Varying an antibody against an MPN domain protein

The target is an MPN domain-containing protein from Sphingomonadaceae: MADVETLRVIHIDAAGGVIAVEDYPGNASAVALPLRRVIGDALRLDTRGLILSHNHPGGDPQPSAADRAATSLLARVAAALGIRVHDHLIRGGGRCVSFRQLGLL

The starting antibody Fv, numbered sequentially along each chain, is: VH: EVQLQESGAELMKPGASVKISCKATGYTITDGKMEWIKQRPGHSLEWIGEINPKLGTIYYNEKVKGKVTFTADASSNTAYMQLSSLTSEDSAVYYCARNDLDDDYWGQGTTLTVSS VL: DIELTQSPATLSVTPGDSVSLSCRASQSVYMLLHWYQQKSHESPRLLIKYASSLESGIPSRFSGSGSGTDFTLSINSVETEDFGVYFCQQDILFSDTFGGGTKLDIK

Co-folded model of the target and the binder:
């Protein structure tokens, strides 16, 4: 199957400029946000903010319980390191849902 | 110098299939993504999808699900887009493009005409 | 889908005029909005990436501004080479969307 869940992470500096865009392809489940890789890359890049996005190949853009837990964990770890997670966006079925708009960030 | 050279114009009948090629020089196609864009005469650009051989991912616009297949051949440094079951709605210019943080490379466009 | 609405559809100007082209997104795309120029019978060309970053080789009379849902491409003192169609594009997700375009015509 050609469609897989992929996490896109946009790294932002203190001035709000985009420093890098990193894609992290996953497997059947998007549960495993690659926390160690994302944080490692953020520290290397001197990232101050993150915008996350990923797709749901099944077509439902609503965050799963696993999505919510993983995003919450990433946001807490990032915050301790002075990095703000600005939003997490999910695409599915031609729709896009925002964690911030849902009150989950 | 980076160049994306697309295959030549195609005149096809309804129901046929066509395969458009995009050969890269000065850049290795397995180093990142390649996008495909459609432009019908007098219309805006329409994203068809992308193939990223580096990550092993392929994404298609939902509107073209089942009509389009992307492939890439590292040995010839060429990306391909196959369109099946052609209709007059497929008549358009098709671009391959490498658009990433620091890249903006476009093929010259392949004109596909589908008529009886 | 995130819809991008460009306005005006056509803008007729004299060389030397300054113009602003608008792109509005149906939901926030943050700063992930890009501007392309397409001249007749040519492939598109990137002008502005990430709302405001001028692409290498693009004249400084071009500038971009905005974030979230409302974006503007400005051309200070239009030159004859600038006539053509301008498209905005969002790249927040794995499914890019283009606006309908603004045609910049002479006179």
């Amino acid at each position: 199957m050609a469609d897989v869940e992929t996490l896109r992470v946009i790294h932002i500096d203190a001035a709000g400029g985009v420093i890098a865009v990193e894609d992290y392809p996953g497997n059947a489940s998007a549960v495993a946000l690659p926390l160690r890789r994302v944080i490692g890359d953020a520290l290397r890049l001197d990232t101050r903010g993150l915008i996350l996005s990923h797709n749901h190949p099944g077509g439902d853009p609503q965050p799963s319980a696993a999505d919510r837990a993983a995003t919450s964990l990433l946001a807490r770890v990032a915050a301790a390191l002075g990095i703000r997670v600005h939003d997490h966006l999910i695409r599915g079925g031609g729709r896009c849902v925002s964690f911030r708009q849902l009150g989950l960030l | 110098e980076v160049q994306l050279q697309e295959s030549g114009a195609e005149l096809m009948k309804p129901g046929a299939s066509v395969k458009i090629s995009c050969k890269a020089t000065g850049y290795t196609i397995t180093d990142g993504k390649m996008e495909w864009i459609k432009q019908r005469p007098g219309h805006s650009l329409e994203w068809i999808g992308e193939i990223n051989p580096k990550l092993g991912t392929i994404y298609y616009n939902e509107k073209v699900k089942g009509k389009v297949t992307f492939t890439a051949d590292a040995s010839s440094n060429t990306a391909y887009m196959q369109l099946s079951s052609l209709t007059s709605e497929d008549s358009a210019v098709y671009y391959c493009a490498r658009n990433d943080l620091d890249d903006d490379y476009w093929g010259q466009g392949t004109t596909l005409t589908v008529s009886s | 889908d995130i819809e991008l609405t460009q306005s005006p559809a056509t803008l007729s100007v004299t060389p030397g005029d300054s113009v602003s082209l608008s792109c509005r997104a149906s939901q926030s795309v943050y700063m992930l909005l890009h501007w392309y120029q397409q001249k007749s019978h040519e492939s598109p060309r990137l002008l502005i990436k990430y709302a405001s970053s001028l692409e290498s080789g693009i004249p400084s009379r071009f500038s971009g501004s905005g974030s979230g849902t409302d974006f503007t491409l400005s051309i200070n003192s239009v030159e004859t080479e600038d006539f053509g169609v301008y498209f905005c594009q969002q790249d927040i997700l794995f499914s890019d969307t283009f606006g309908g375009g603004t045609k910049l015509d002479i006179k």

All structures and effects of sequence changes described here are computed predictions, not measurements.

The first variant swaps light M31I, replacing a CDR-L1 methionine that rests against target I12, V18 and I51. Predicted binding is reduced, and no reliable pose emerges. Isoleucine is also greasy, but it branches near the backbone and may fit this patch less well than flexible methionine.

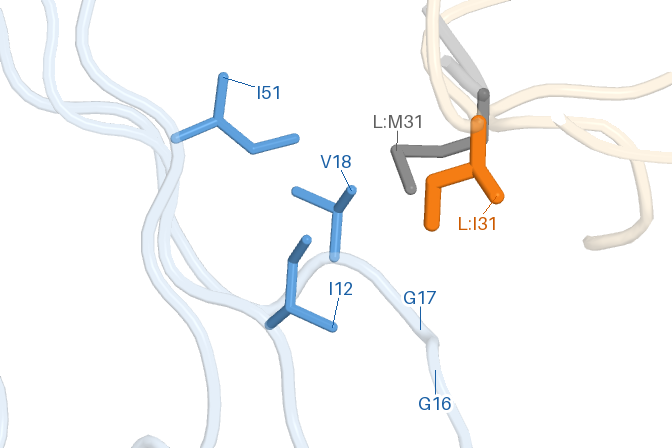
Light M31I near target I12, V18 and I51, with the old side chain gray, the new one orange and the target blue. Throughout, dashed lines are the polar contacts of just the one model drawn; the description keeps to bonds found in a majority of the models.

Next come heavy I58V, light Y30A and light L93K. Heavy I58 grazes target A2 and D3, light Y30 lies against target I51, D87 and L89 and hydrogen-bonds to D87, and light L93 meets target R91 and C96. This is a much poorer predicted binder, with no dependable pose. Losing the tyrosine's ring and hydroxyl is one plausible cause.

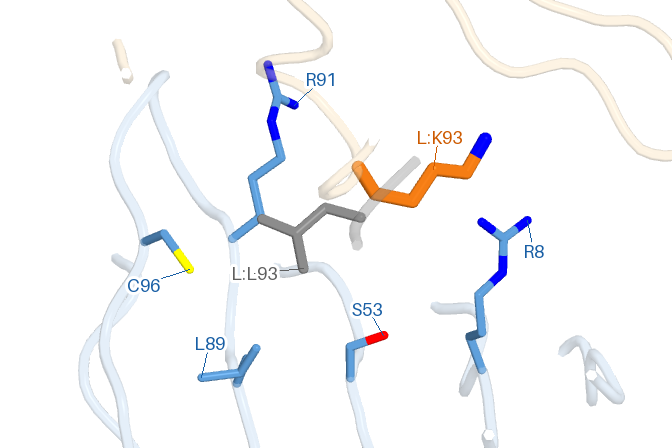
Light L93K, overlaid on the baseline pose, near target R91 and C96.

Another variant combines heavy L101F, light L93N and light S95R. Heavy L101, in CDR-H3, only brushes target V18, I19 and A20. In CDR-L3, light L93 contacts target R91 and C96, and light S95 hydrogen-bonds to target R91. Predicted binding is greatly improved, and this becomes the baseline. Heavy F101 now packs against all those neighbors, and light Y50 reaches target V21. Light N93 and R95 both touch target R91, despite the like charges of the arginines. Fuller coverage of a hydrophobic patch may explain the gain, though no swap is tested alone.

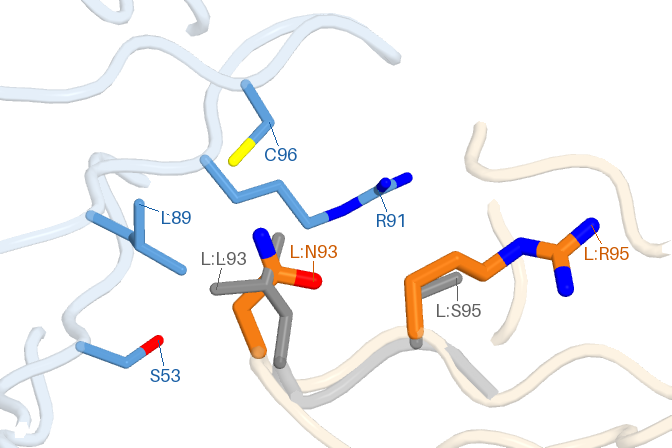
Light L93N and S95R near target L89, R91 and C96.

Light Y50H, D91E and F94I follow. Light Y50 covers target V18 and V21, light D91 makes a backbone hydrogen bond with target R8, and light F94 sits against target T6, R8 and H54. Predicted binding is sharply reduced. Light E91 keeps the bond, but light H50 retains only target V18 and light I94 only target T6. The smaller side chains probably cover too little surface.

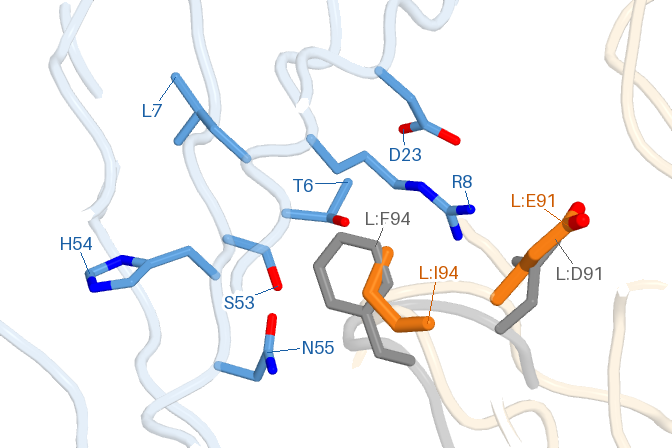
Light F94I and D91E near target T6, R8 and H54.

Heavy I58L, heavy F101T and light M31F change residues that touch target M1, target V18 to A20, and target I12, V18 and I51, respectively. The result is a far poorer predicted binder that cannot be placed with confidence. Threonine may be too small for its patch, and phenylalanine too rigid to replace methionine.

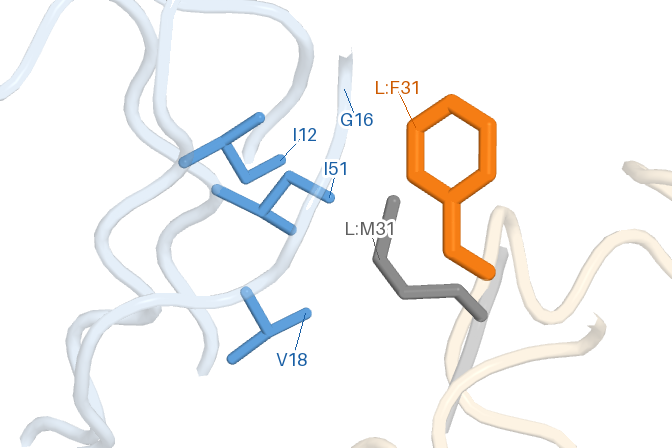
Light M31F near target I12, V18 and I51.

Light M31I returns on the current baseline, where the methionine still contacts target I12, V18 and I51. Predicted binding is greatly reduced, again without a trustworthy pose. Side-chain shape seems to matter here as well as hydrophobicity.

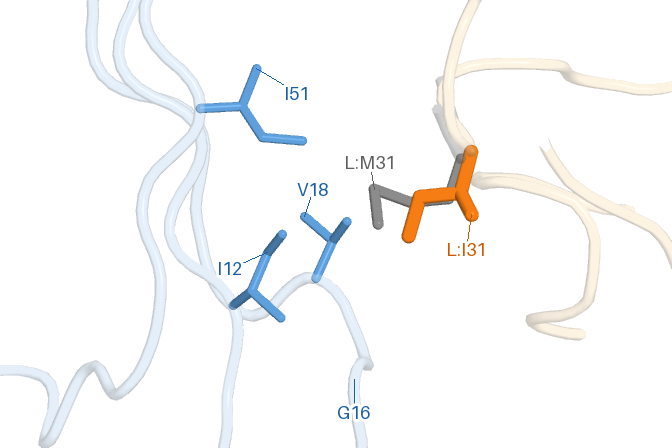
Light M31I near target I12, G16, V18 and I51.

The next swaps are heavy T57N, heavy I58H and light F94E. Heavy T57 skims target M1, V4, T6 and P25, heavy I58 meets target M1, and light F94 rests on target T6, R8 and H54. This variant is a much poorer predicted binder. Heavy N57 gains a hydrogen bond to target T6, but heavy H58 only grazes target D3, and light E94 ends up by target R91 and G92. The new polar contacts apparently do not repay the lost packing.

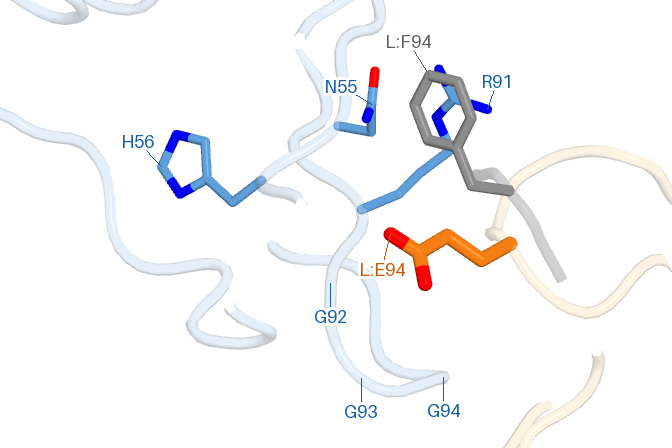
Light F94E near target N55, R91 and G92, with the old binder overlaid on the new pose.

Light Y30L alone replaces the tyrosine that leans on target I51 and hydrogen-bonds to target D87. Predicted binding is heavily reduced, and the pose is uncertain. Leucine offers neither ring nor hydroxyl, suggesting that this partly greasy, partly acidic spot suits tyrosine's dual character.

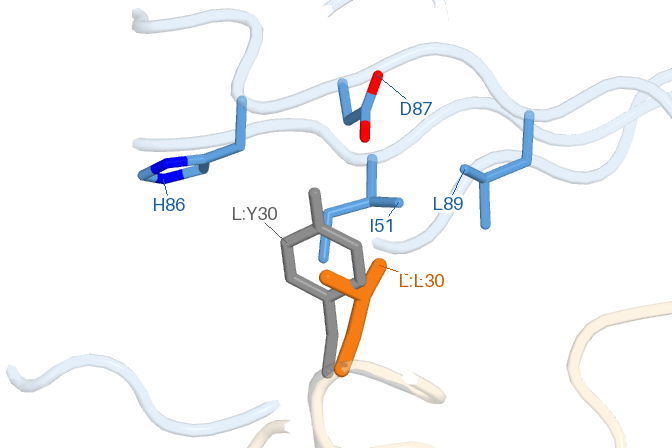
Light Y30L, overlaid on the baseline pose, near target I51 and D87.

Light L32P changes the CDR-L1 leucine lying against target I10. It makes for a far poorer predicted binder. Proline still touches target I10, but the pose moves, separating light M31 from target I12 and heavy L55 from target D23. Its constrained backbone may distort the loop.

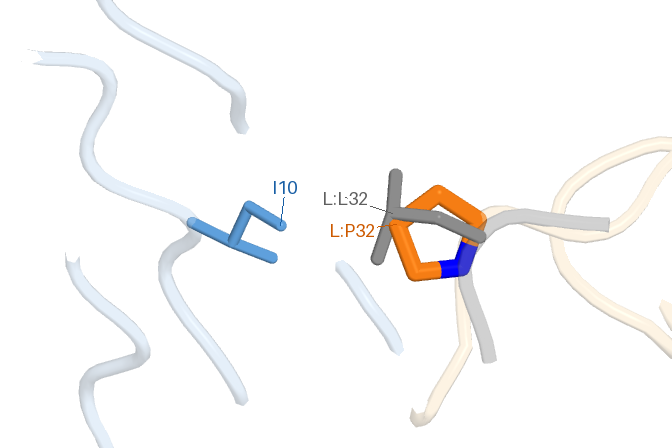
Light L32P beside target I10.

Heavy I51V arrives with light D91F and I92K. Heavy I51 has no consistent target contact, light D91 and I92 make backbone hydrogen bonds with target R8 and S53 respectively, and light I92 also meets target L89. Predicted binding is greatly reduced, leaving no credible pose. Removing an acid near arginine and putting a charge against leucine could both be costly.

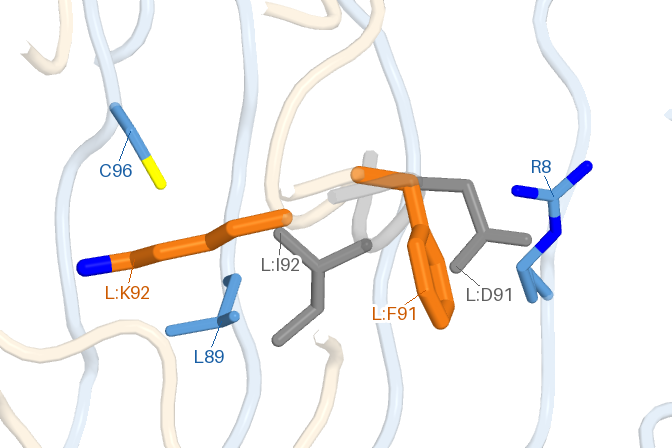
Light I92K and D91F near target R8, L89 and C96.

Light Y30N, D91E and N93I alter the tyrosine on target I51 and D87, the aspartate bonded to target R8, and the asparagine against target R91. Predicted binding is reduced. Light E91 forms a salt bridge with target R8 and light I93 adds contacts with target T6 and R8, but light N30 hardly reaches the tyrosine's partners. That loss may outweigh the additions.

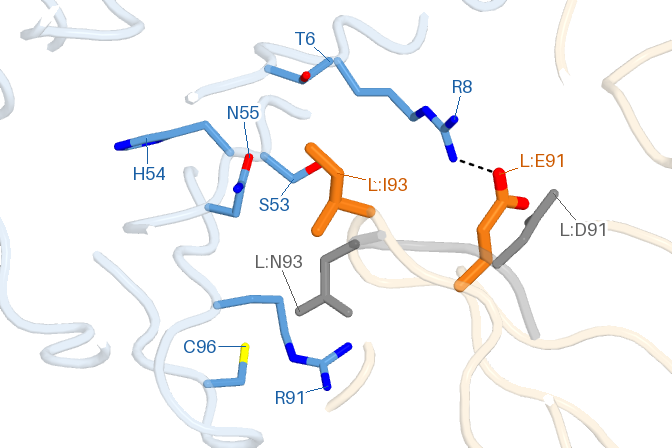
Light N93I and D91E near target T6, R8 and R91.

Light M31I now joins light Y50F and F94Y. The old residues contact target I12, V18 and I51, target V18 and V21, and target T6, R8 and H54, respectively. This is a much poorer predicted binder, with no convincing pose. Light M31I alone already does similar damage, so little can be inferred about the aromatic swaps.

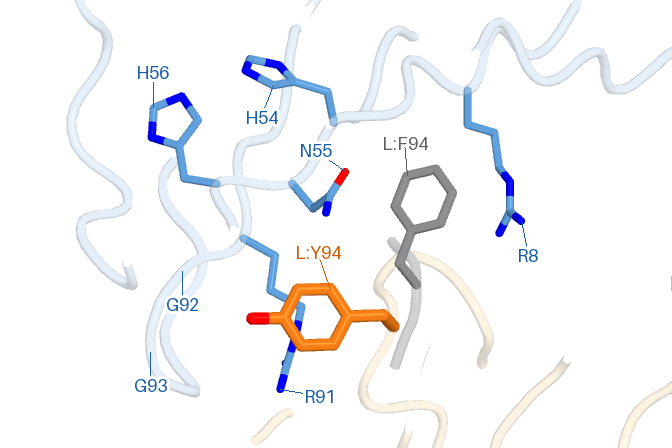
Light F94Y, overlaid on the baseline pose, near target R8, H54 and N55.

Heavy P53L and light S53K change CDR-H2 and CDR-L2 residues that have no steady hold on the target. Predicted binding is improved, and both swaps enter the baseline. Neither new residue makes a consistent contact in this variant, so the contacts leave the gain unexplained.

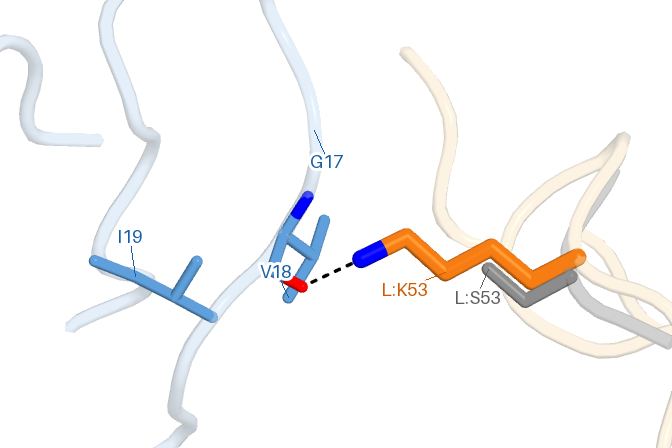
Light S53K with target G17, V18 and I19.

Heavy Y59T replaces a CDR-H2 tyrosine that hydrogen-bonds to target T6. The variant is a better predicted binder and becomes the baseline. Threonine has no steady contact itself, and light M31 loses target I51. However, heavy E50 gains a salt bridge with target R8, heavy L55 reaches target Y24, and heavy I58 packs against target M1. Removing the bulky ring may let its neighbors settle closer.

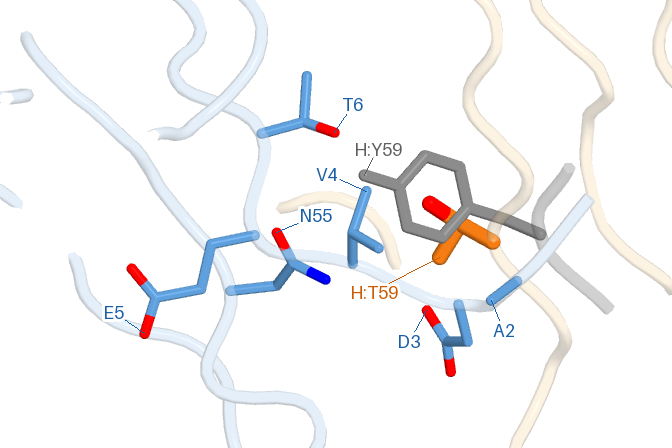
Heavy Y59T near target V4, T6 and N55.

Next are heavy I51T, light Y30D and light I92A. Heavy I51 now touches target M1, light Y30 holds target I51 and D87, and light I92 meets target S53 and L89. Predicted binding is sharply reduced. The pose shifts, heavy T51 loses its contact, light A92 bonds to target R91 instead, and the heavy E50 salt bridge disappears. Light D30 only brushes the target, perhaps because it is short and repelled by target D87.

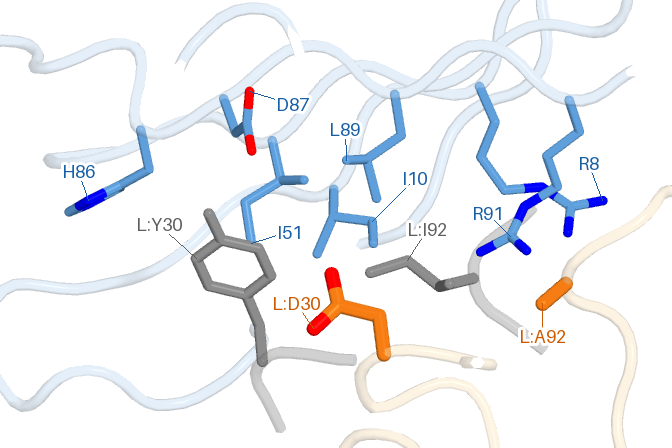
Light I92A and Y30D near target I51, D87 and L89.

Heavy T59S trims a threonine with no regular target contact. Predicted binding is essentially unchanged, so the baseline stays. Serine grazes target D3, and light F94 gains contact with target D23. Either small side chain seems to leave enough room.

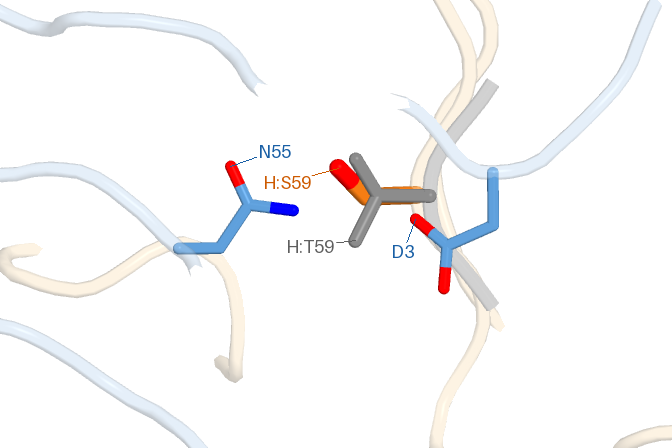
Heavy T59S near target D3 and N55.

The best design, a far better predicted binder than the start and one with a confidently modelled interface, carries heavy P53L, Y59T and L101F and light S53K, L93N and S95R: VH: EVQLQESGAELMKPGASVKISCKATGYTITDGKMEWIKQRPGHSLEWIGEINLKLGTITYNEKVKGKVTFTADASSNTAYMQLSSLTSEDSAVYYCARNDFDDDYWGQGTTLTVSS VL: DIELTQSPATLSVTPGDSVSLSCRASQSVYMLLHWYQQKSHESPRLLIKYASKLESGIPSRFSGSGSGTDFTLSINSVETEDFGVYFCQQDINFRDTFGGGTKLDIK

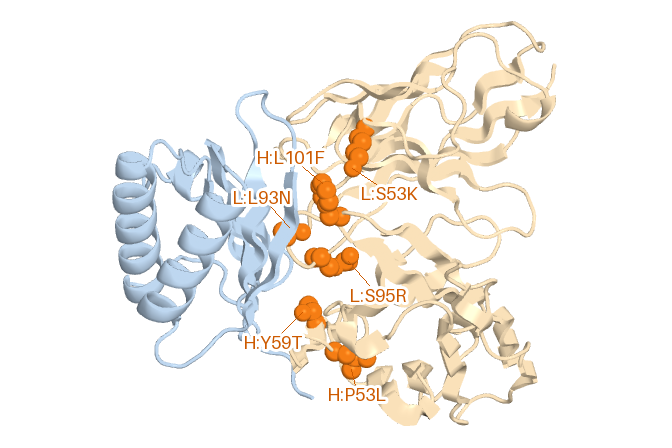
The final complex, with the target pale blue, the binder pale orange and the changed side chains as orange spheres.

For this target, the predictions favor well-fitted hydrophobic coverage with a few polar anchors. Single swaps give the clearest support for light Y30 at target I51 and D87, flexible light M31 at target I12 and V18, light L32 at target I10, and a small residue at heavy 59. Combined swaps suggest keeping aromatic rings at heavy 101 and light 50 over the stretch from target V18 to V21, and at light 94 beside target T6, R8 and H54. They also point to a hydrophobic light 92 against target L89. In the final model, acidic heavy E50 and light D1 pair with target R8 and R91, respectively. The predictions argue against branched or aromatic replacements at light 31, proline at light 32, and giving up the light Y30 tyrosine, even in a variant that gains a salt bridge elsewhere.